The target is an RNA polymerase sigma-70 region 2 domain-containing protein from Alteromonadales.

Target sequence: MSNNAKPLSTTQQVHQLFRTYKVDLVRNLRGIFGSGPPDPEDLVQEAFSKLLTHKNVDDIQHPKAYLTRAAVNMGLNHCTKYKQTESFIDSALESVGETLVTEDSPEDIYSLNERVASVSEAMNMLSDKQREIVIRCRIHGETYEQIRNNTGWSLADISRQLKSAMSILADASASEES

Starting binder sequence: SAIEELLELAKKGDDESAYEVVSRIAKKLVHEVAKKNDEEEMDEFIEVLREIGKKYKNFPGVEIFKFYILFLDVQLDR

Co-folded model of the target and the binder:
Amino acid sequence: MSNNAKPLSTTQQVHQLFRTYKVDLVRNLRGIFGSGPPDPEDLVQEAFSKLLTHKNVDDIQHPKAYLTRAAVNMGLNHCTKYKQTESFIDSALESVGETLVTEDSPEDIYSLNERVASVSEAMNMLSDKQREIVIRCRIHGETYEQIRNNTGWSLADISRQLKSAMSILADASASEES
Amino acid sequence: SAIEELLELAKKGDDESAYEVVSRIAKKLVHEVAKKNDEEEMDEFIEVLREIGKKYKNFPGVEIFKFYILFLDVQLDR
Repeated sequence: MSNNAKPLSTTQQVHQLFRTYKVDLVRNLRGIFGSGPPDPEDLVQEAFSKLLTHKNVDDIQHPKAYLTRAAVNMGLNHCTKYKQTESFIDSALESVGETLVTEDSPEDIYSLNERVASVSEAMNMLSDKQREIVIRCRIHGETYEQIRNNTGWSLADISRQLKSAMSILADASASEES
Repeated sequence: SAIEELLELAKKGDDESAYEVVSRIAKKLVHEVAKKNDEEEMDEFIEVLREIGKKYKNFPGVEIFKFYILFLDVQLDR
């Protein structure tokens, strides 16, 4: 029913992206990596070459950001500054089953992402006062005394509001399972 | 440990490349740390996430670290 134009081949789509974004991407990567090594032009070319093997080029919503991220990742692989870090990343990713092929256990990752999102949304359910107390206490690690000194709220009120706020956040995290 | 390595990486880096690497590692570790549910490890990781959020506060998407902290903290608080 939808009236689709004839789809471009992956090669044609990648060529179009290359013409559109090459100059800007090279400029951005030169700001990050200097003149090299790795050479920013080589990184951009490598990112576009990798894109030729991508299954769903049409699904890329923000092509410049996507290509920037891919080229930066490739530069990190080449940069000696981060070689020890890349081995550590590979080890960490291997310990969770990460390989060139994507993770096989999407339910575990999906469930975690849903629970994180539920906590994020539950922050919007808090009063402005509760939200500020959570941010100061739990995000920034301020003590109740520091919060009192910065806001003028009593220690008892801070404690009561935080307890109520954490209960709301906890309920939001748990409810995703039922 | 991977948490100590992440902290050292975050301390050394100061640009978008370092932030991208740090963010990818942190996302994977949130899953591992939450699943293991070891109170001492979770407390250590929360402190590392605070340091990352502070250092990279001007980078797009750093707000996700607040939610990683809250998510782990809610699990600790029971």

All structures and outcomes here are computed rather than measured, and real binding may differ.

The first candidate puts glutamate in place of the binder's Val21 and phenylalanine in place of Lys27, both in helix 2. Val21 rests against target Leu76, while Lys27 grazes Asn113. The pair weakens predicted affinity, and the binder cannot be placed reliably. A charge beside a leucine may be costly, although the substitutions are not separated.

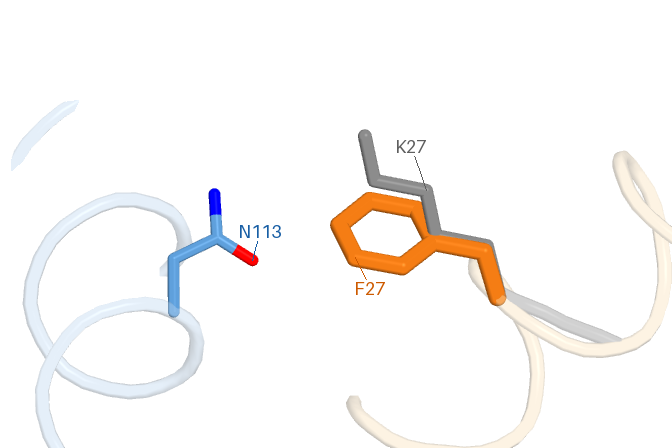
Phenylalanine (orange) in place of Lys27 (gray), laid onto the parent's pose near target Asn113 (blue). The close-ups each come from a single predicted structure, whose polar contacts are dashed; the description keeps to bonds found in a majority of the models.

Serine in place of Val30, also in helix 2, alters a contact with target Leu112. This candidate is predicted to perform worse than the parent sequence, which is still the starting design. Its position is uncertain, but a small polar side chain probably covers the leucine poorly.

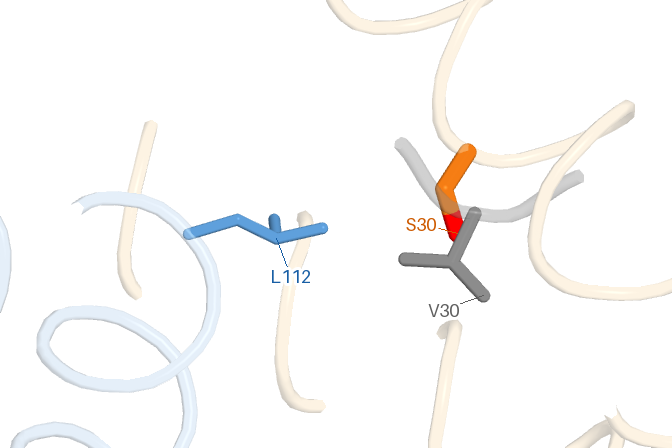
Serine in place of Val30, laid onto the parent's pose near target Leu112.

Arginine in place of Glu32 reverses a helix 2 charge that just reaches target Ser95. Predicted affinity stands level with that of the parent sequence, which is retained. The binder shifts and its His31 gains a hydrogen bond to target Asn113. Arg32 finds no lasting partner, suggesting that charge matters little here.

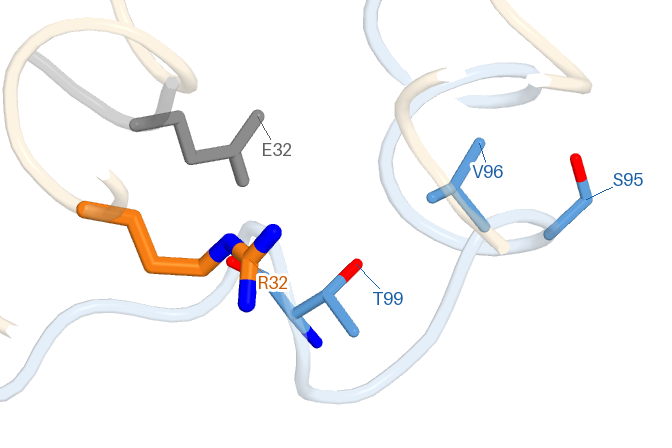
Arginine in place of Glu32, with target Ser95, Val96 and Thr99.

Methionine in place of Leu70 changes a helix 4 residue seated among target Val119, Met123, Val134 and Ile139. The substitution lowers predicted affinity and leaves no dependable placement. Both side chains are hydrophobic, so this pocket may prefer leucine's branched shape to a longer, more flexible chain.

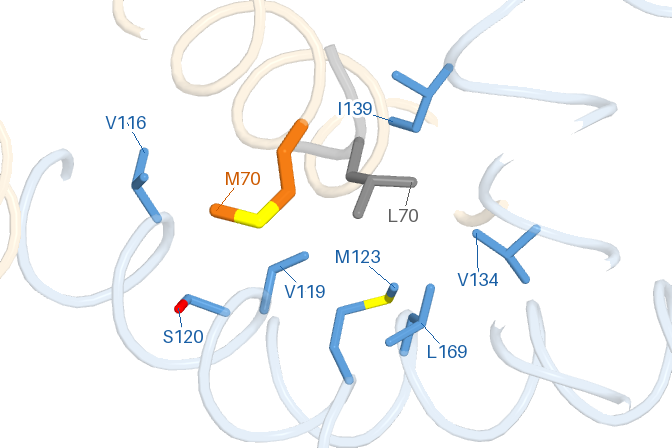
Methionine in place of Leu70, laid onto the parent's pose near target Val119, Met123, Val134 and Ile139.

Tyrosine in place of Leu70 comes with threonine in place of Asp73, which forms a salt bridge with target Arg138. The candidate fares worse than the parent sequence in the prediction, and its placement is unresolved. The ring may crowd the pocket, and threonine cannot supply the charge pair; either could contribute.

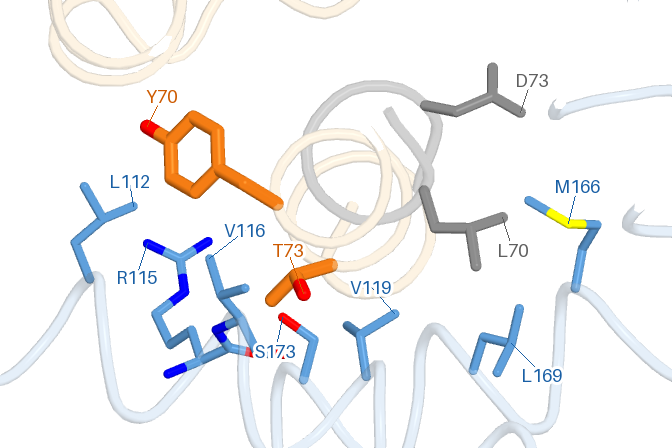
Tyrosine and threonine in place of Leu70 and Asp73, laid onto the parent's pose near target Val119, Met166 and Leu169.

The next candidate has leucine in place of His31, which lies against target Leu112, and histidine in place of Arg78, a loop residue with no stable target contact. Predicted affinity rises, and this becomes the parent sequence. In a shifted arrangement, Leu31 keeps Leu112 and also meets Asp104 and Asp108, while His78 remains unengaged. Better nonpolar packing at position 31 is plausible, though neither substitution is tested alone.

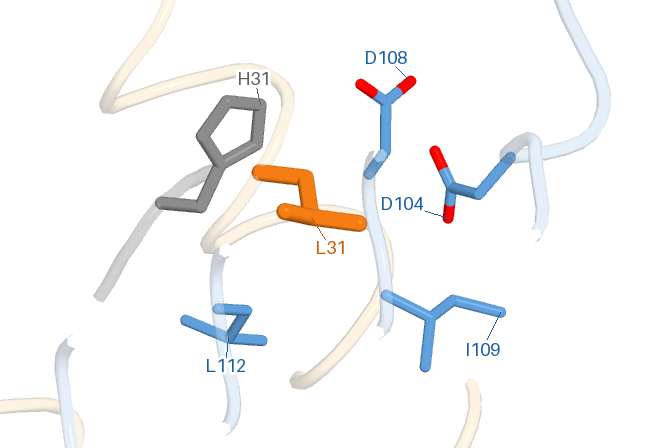
Leucine in place of His31, with target Asp104, Asp108, Ile109 and Leu112.

Valine in place of Gly53, in helix 3, accompanies tyrosine in place of Lys66, in helix 4. The glycine has no regular partner, and the lysine leans on target Ile139. Together they greatly improve predicted affinity, and both are carried forward. Tyr66 stays on Ile139, and Val53 brushes Ile139 and His140. As the binder moves, its Leu70 reaches target Leu169 and its Arg50 loses a hydrogen bond to the Ile139 backbone. A more hydrophobic surround for Ile139 may explain the gain.

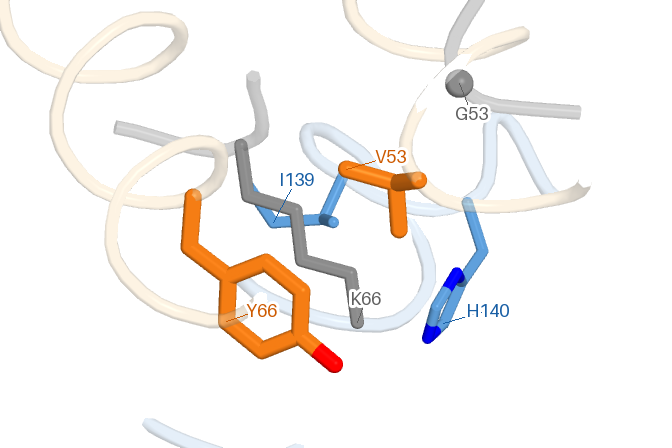
Tyrosine and valine in place of Lys66 and Gly53, with target Ile139 and His140.

Lysine in place of Arg24, in helix 2, is paired with aspartate in place of Gln75, in helix 4. Arg24 makes a salt bridge with target Glu86, whereas Gln75 has no consistent contact. The candidate is predicted to perform far worse than the parent sequence. The binder shifts, Lys24 loses the bridge, and Asp75 forms one with target Arg115. The new charge pair apparently does not compensate for the other changes.

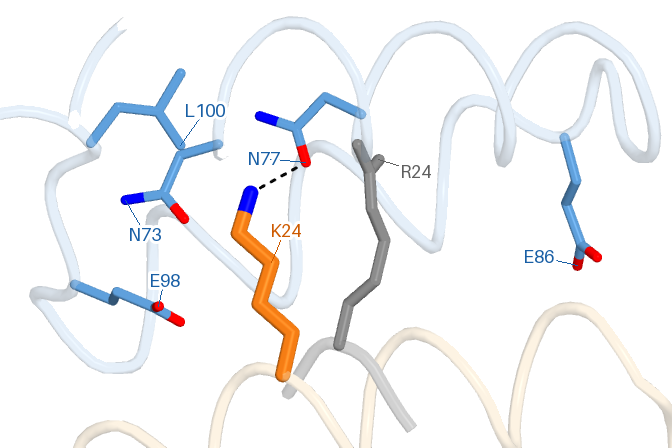
Lysine in place of Arg24, with target Asn73, Asn77, Glu86, Glu98 and Leu100.

Phenylalanine in place of Ile64 enlarges a helix 4 residue that skims target Val116. Computed affinity stays level, and the parent sequence stands. The ring makes no persistent contact, so this position seems peripheral.

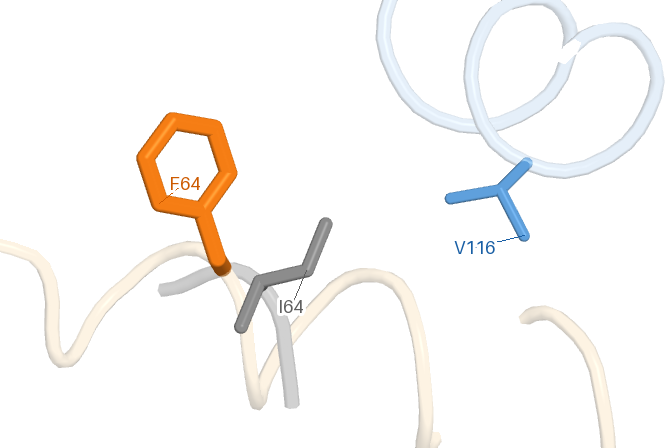
Phenylalanine in place of Ile64, with target Val116.

Isoleucine in place of Val74 adds a carbon where helix 4 meets target Leu169 and Ala170. Predicted affinity is essentially unchanged, and the substitution is not kept. Ile74 also reaches Ser173, while binder Val21 loses contact with target Ile89. The site seems to have room for the extra bulk without rewarding it.

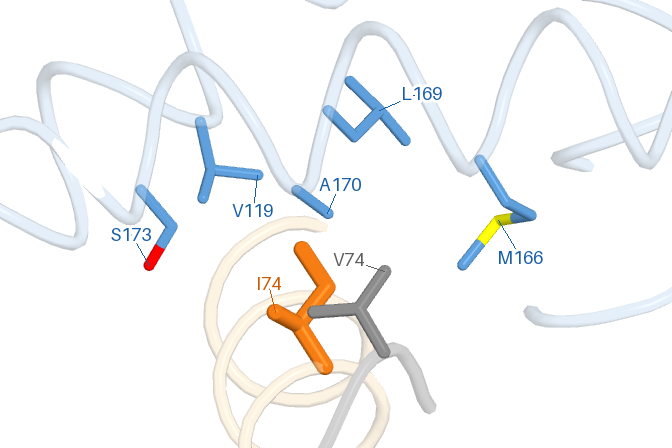
Isoleucine in place of Val74, with target Leu169, Ala170 and Ser173.

Phenylalanine in place of Lys27 now comes with leucine in place of Phe67, in helix 4. Lys27 lightly touches target Leu112 and Asn113, and Phe67 covers Ser120 and Met123. The candidate is modelled as on par with the parent sequence and is set aside. With the binder repositioned, Phe27 meets Leu76, and Leu67 meets Val116 and Ser120. One set of largely nonpolar contacts appears to replace another.

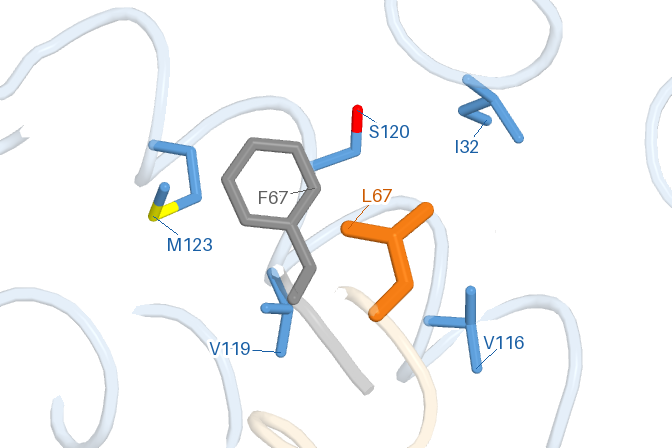
Leucine in place of Phe67, with target Val116, Ser120 and Met123.

Asparagine in place of Val21 is combined with tyrosine in place of Lys27. Here Val21 sits against target Ile89, and Lys27 is at the edge of Leu112 and Asn113. Predicted affinity falls below that of the parent sequence. The binder shifts, its Tyr27 hydrogen-bonds to Asn113 and its Tyr66 reaches Ile135, but Asn21 disengages. Losing valine's hydrophobic contact may outweigh those additions.

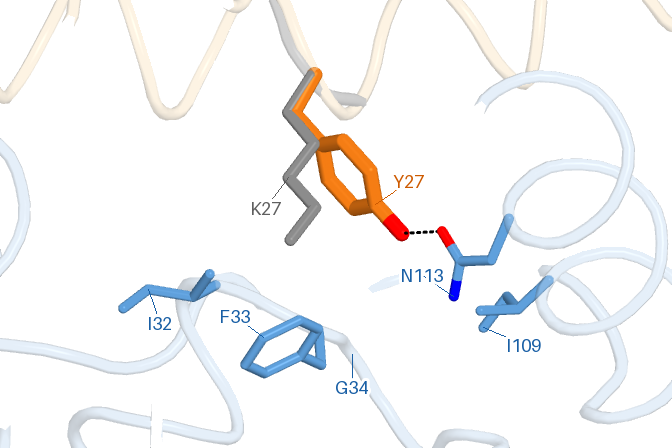
Tyrosine in place of Lys27 near target Ile32, Ile109 and Asn113, with the parent laid onto the new pose.

Isoleucine in place of Phe71 trims a helix 4 residue lying against target Leu112 and Arg115. The substitution improves predicted affinity and joins the parent sequence. Ile71 contacts Arg115 and Val116, while binder Lys28 gains a salt bridge with target Asp104 and a hydrogen bond to the Thr102 backbone. The smaller side chain may fit the target helix better, helping the neighboring contacts form.

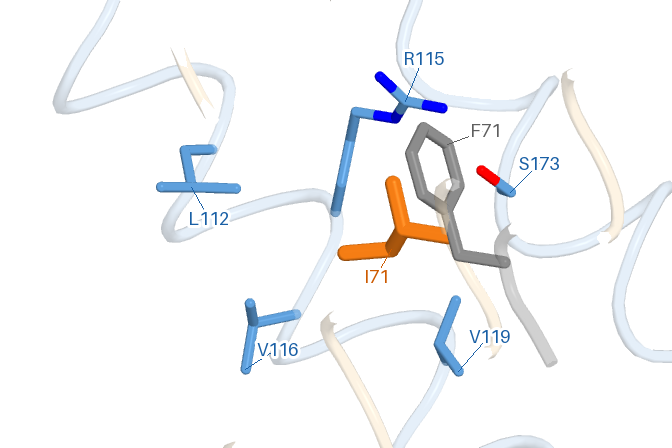
Isoleucine in place of Phe71, with target Leu112, Arg115 and Val116.

Glutamate in place of Val21 is next paired with phenylalanine in place of Ile64. The valine lightly contacts target Leu76 and Ile89, and the isoleucine grazes Val116. This candidate is predicted to bind less well than the parent sequence. Glu21 just reaches Phe88, and Phe64 still grazes Val116. The binder moves, its Arg24 meeting Ile89 and its Lys28 pairing with Asp90, but its Leu9 and Lys12 leave Phe88 and Lys28 leaves Leu100. Since Phe64 alone was neutral earlier, glutamate in hydrophobic surroundings is the likelier cause.

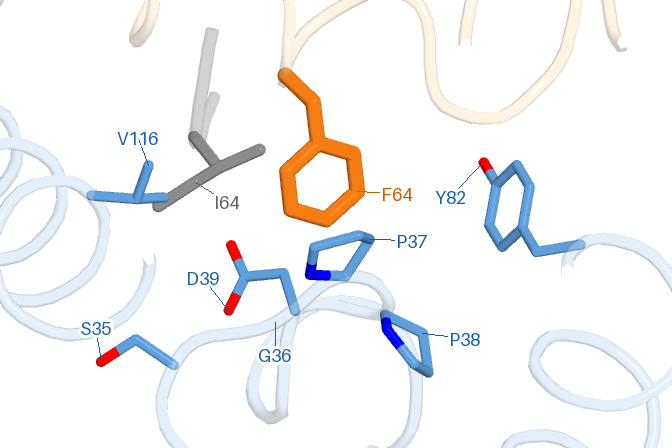
Phenylalanine in place of Ile64, with target Pro37, Pro38, Tyr82 and Val116.

Another candidate carries phenylalanine in place of Lys27, now against target Leu112, and glutamine in place of Asp73, which pairs with Arg138 and touches Met166. Predicted affinity matches that of the parent sequence, which remains. Phe27 covers Ile109 and Leu112, Gln73 lies against Arg138 and Met166, and binder Leu70 reaches Arg138. The salt bridge disappears, along with hydrogen bonds from binder Lys28 and Gln75. Added packing, and relief of a like-charge approach between binder Arg50 and Arg138, may offset these losses.

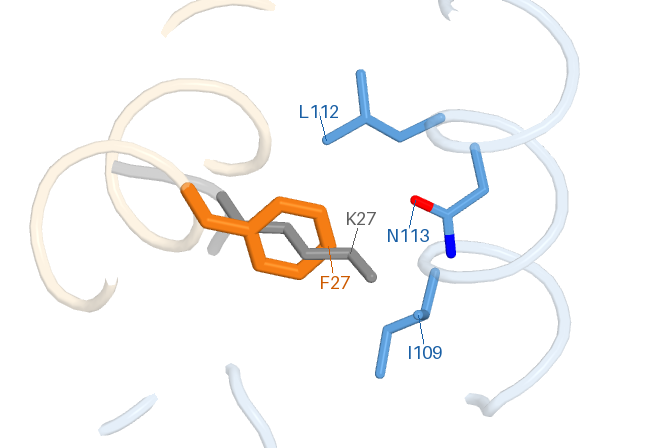
Phenylalanine in place of Lys27, with target Ile109, Leu112 and Asn113.

Lysine in place of Arg24, which now rests on target Ile32, is tried with phenylalanine in place of Ile64, at the fringe of Val116. The pair leaves predicted affinity as it is and is not adopted. After a shift, Lys24 brushes Glu86 and Ile89, Phe64 settles on Val116, and binder Lys27 hydrogen-bonds to Asn113. Tolerance of Lys24 here casts suspicion on Asp75 in the earlier large loss, though the parent differed.

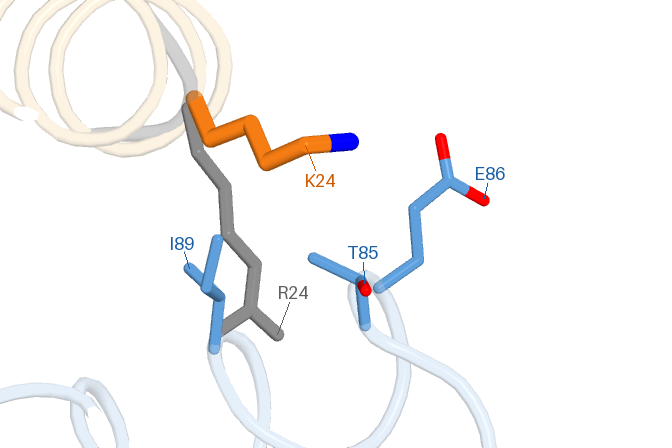
Lysine in place of Arg24 near target Thr85, Glu86 and Ile89, with the parent laid onto the new pose.

Histidine in place of Arg24 accompanies arginine in place of Gln75. Arg24 contacts target Ile32, and Gln75 hydrogen-bonds to Arg115. The prediction puts this candidate on par with the parent sequence, which is kept. His24 lies against Gly31 and Ile32 and hydrogen-bonds to the Gly31 backbone, while Arg75 brings a like charge near Arg115. These effects may cancel, or both may be small.

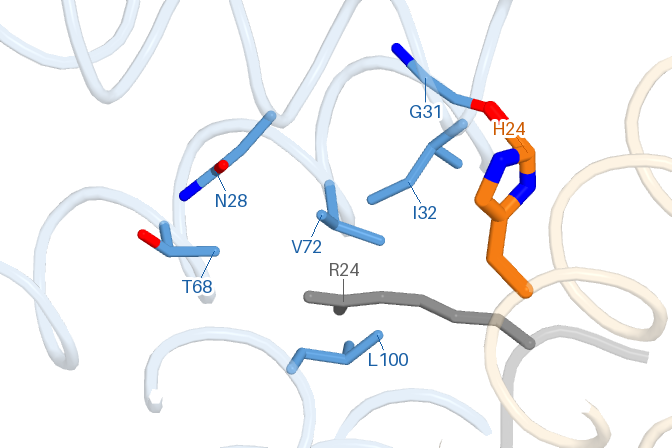
Histidine in place of Arg24, with target Asn28, Gly31 and Ile32.

The best design overall carries Leu31, Val53, Tyr66, Ile71 and His78. It is predicted to bind far better than the starting design, with a confidently modelled interface.

Final binder sequence: SAIEELLELAKKGDDESAYEVVSRIAKKLVLEVAKKNDEEEMDEFIEVLREIVKKYKNFPGVEIFYFYILILDVQLDH

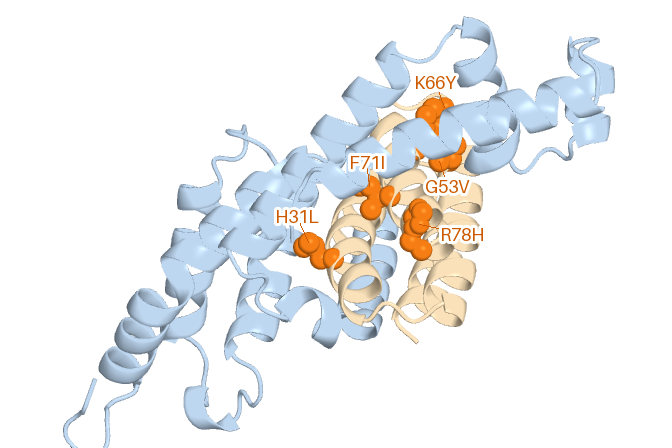
The final complex, with the target pale blue, the binder pale orange and the substituted side chains as orange spheres.

The predictions favor a hydrophobic face on binder helix 4, with leucine at position 70 among target Val119, Met123, Val134, Ile139 and Leu169. Beside it, they favor isoleucine over phenylalanine at 71, against Arg115 and Val116, and accept valine or isoleucine at 74. Target Ile139 is best served by Val53 and Tyr66 together, and Leu112 by Val30 and probably Leu31. Binder Leu9 and Lys12 extend the interface to target Phe88. Binder Lys28, Lys35 and Asp73 pair with target Asp104, Asp108 and Arg138, although the last bridge seems replaceable, and positions 24, 27, 32 and 64 allow some variety. The predictions argue against serine at 30 and methionine at 70 and, from paired substitutions only, against tyrosine at 70, polar or acidic residues at 21 and aspartate at 75.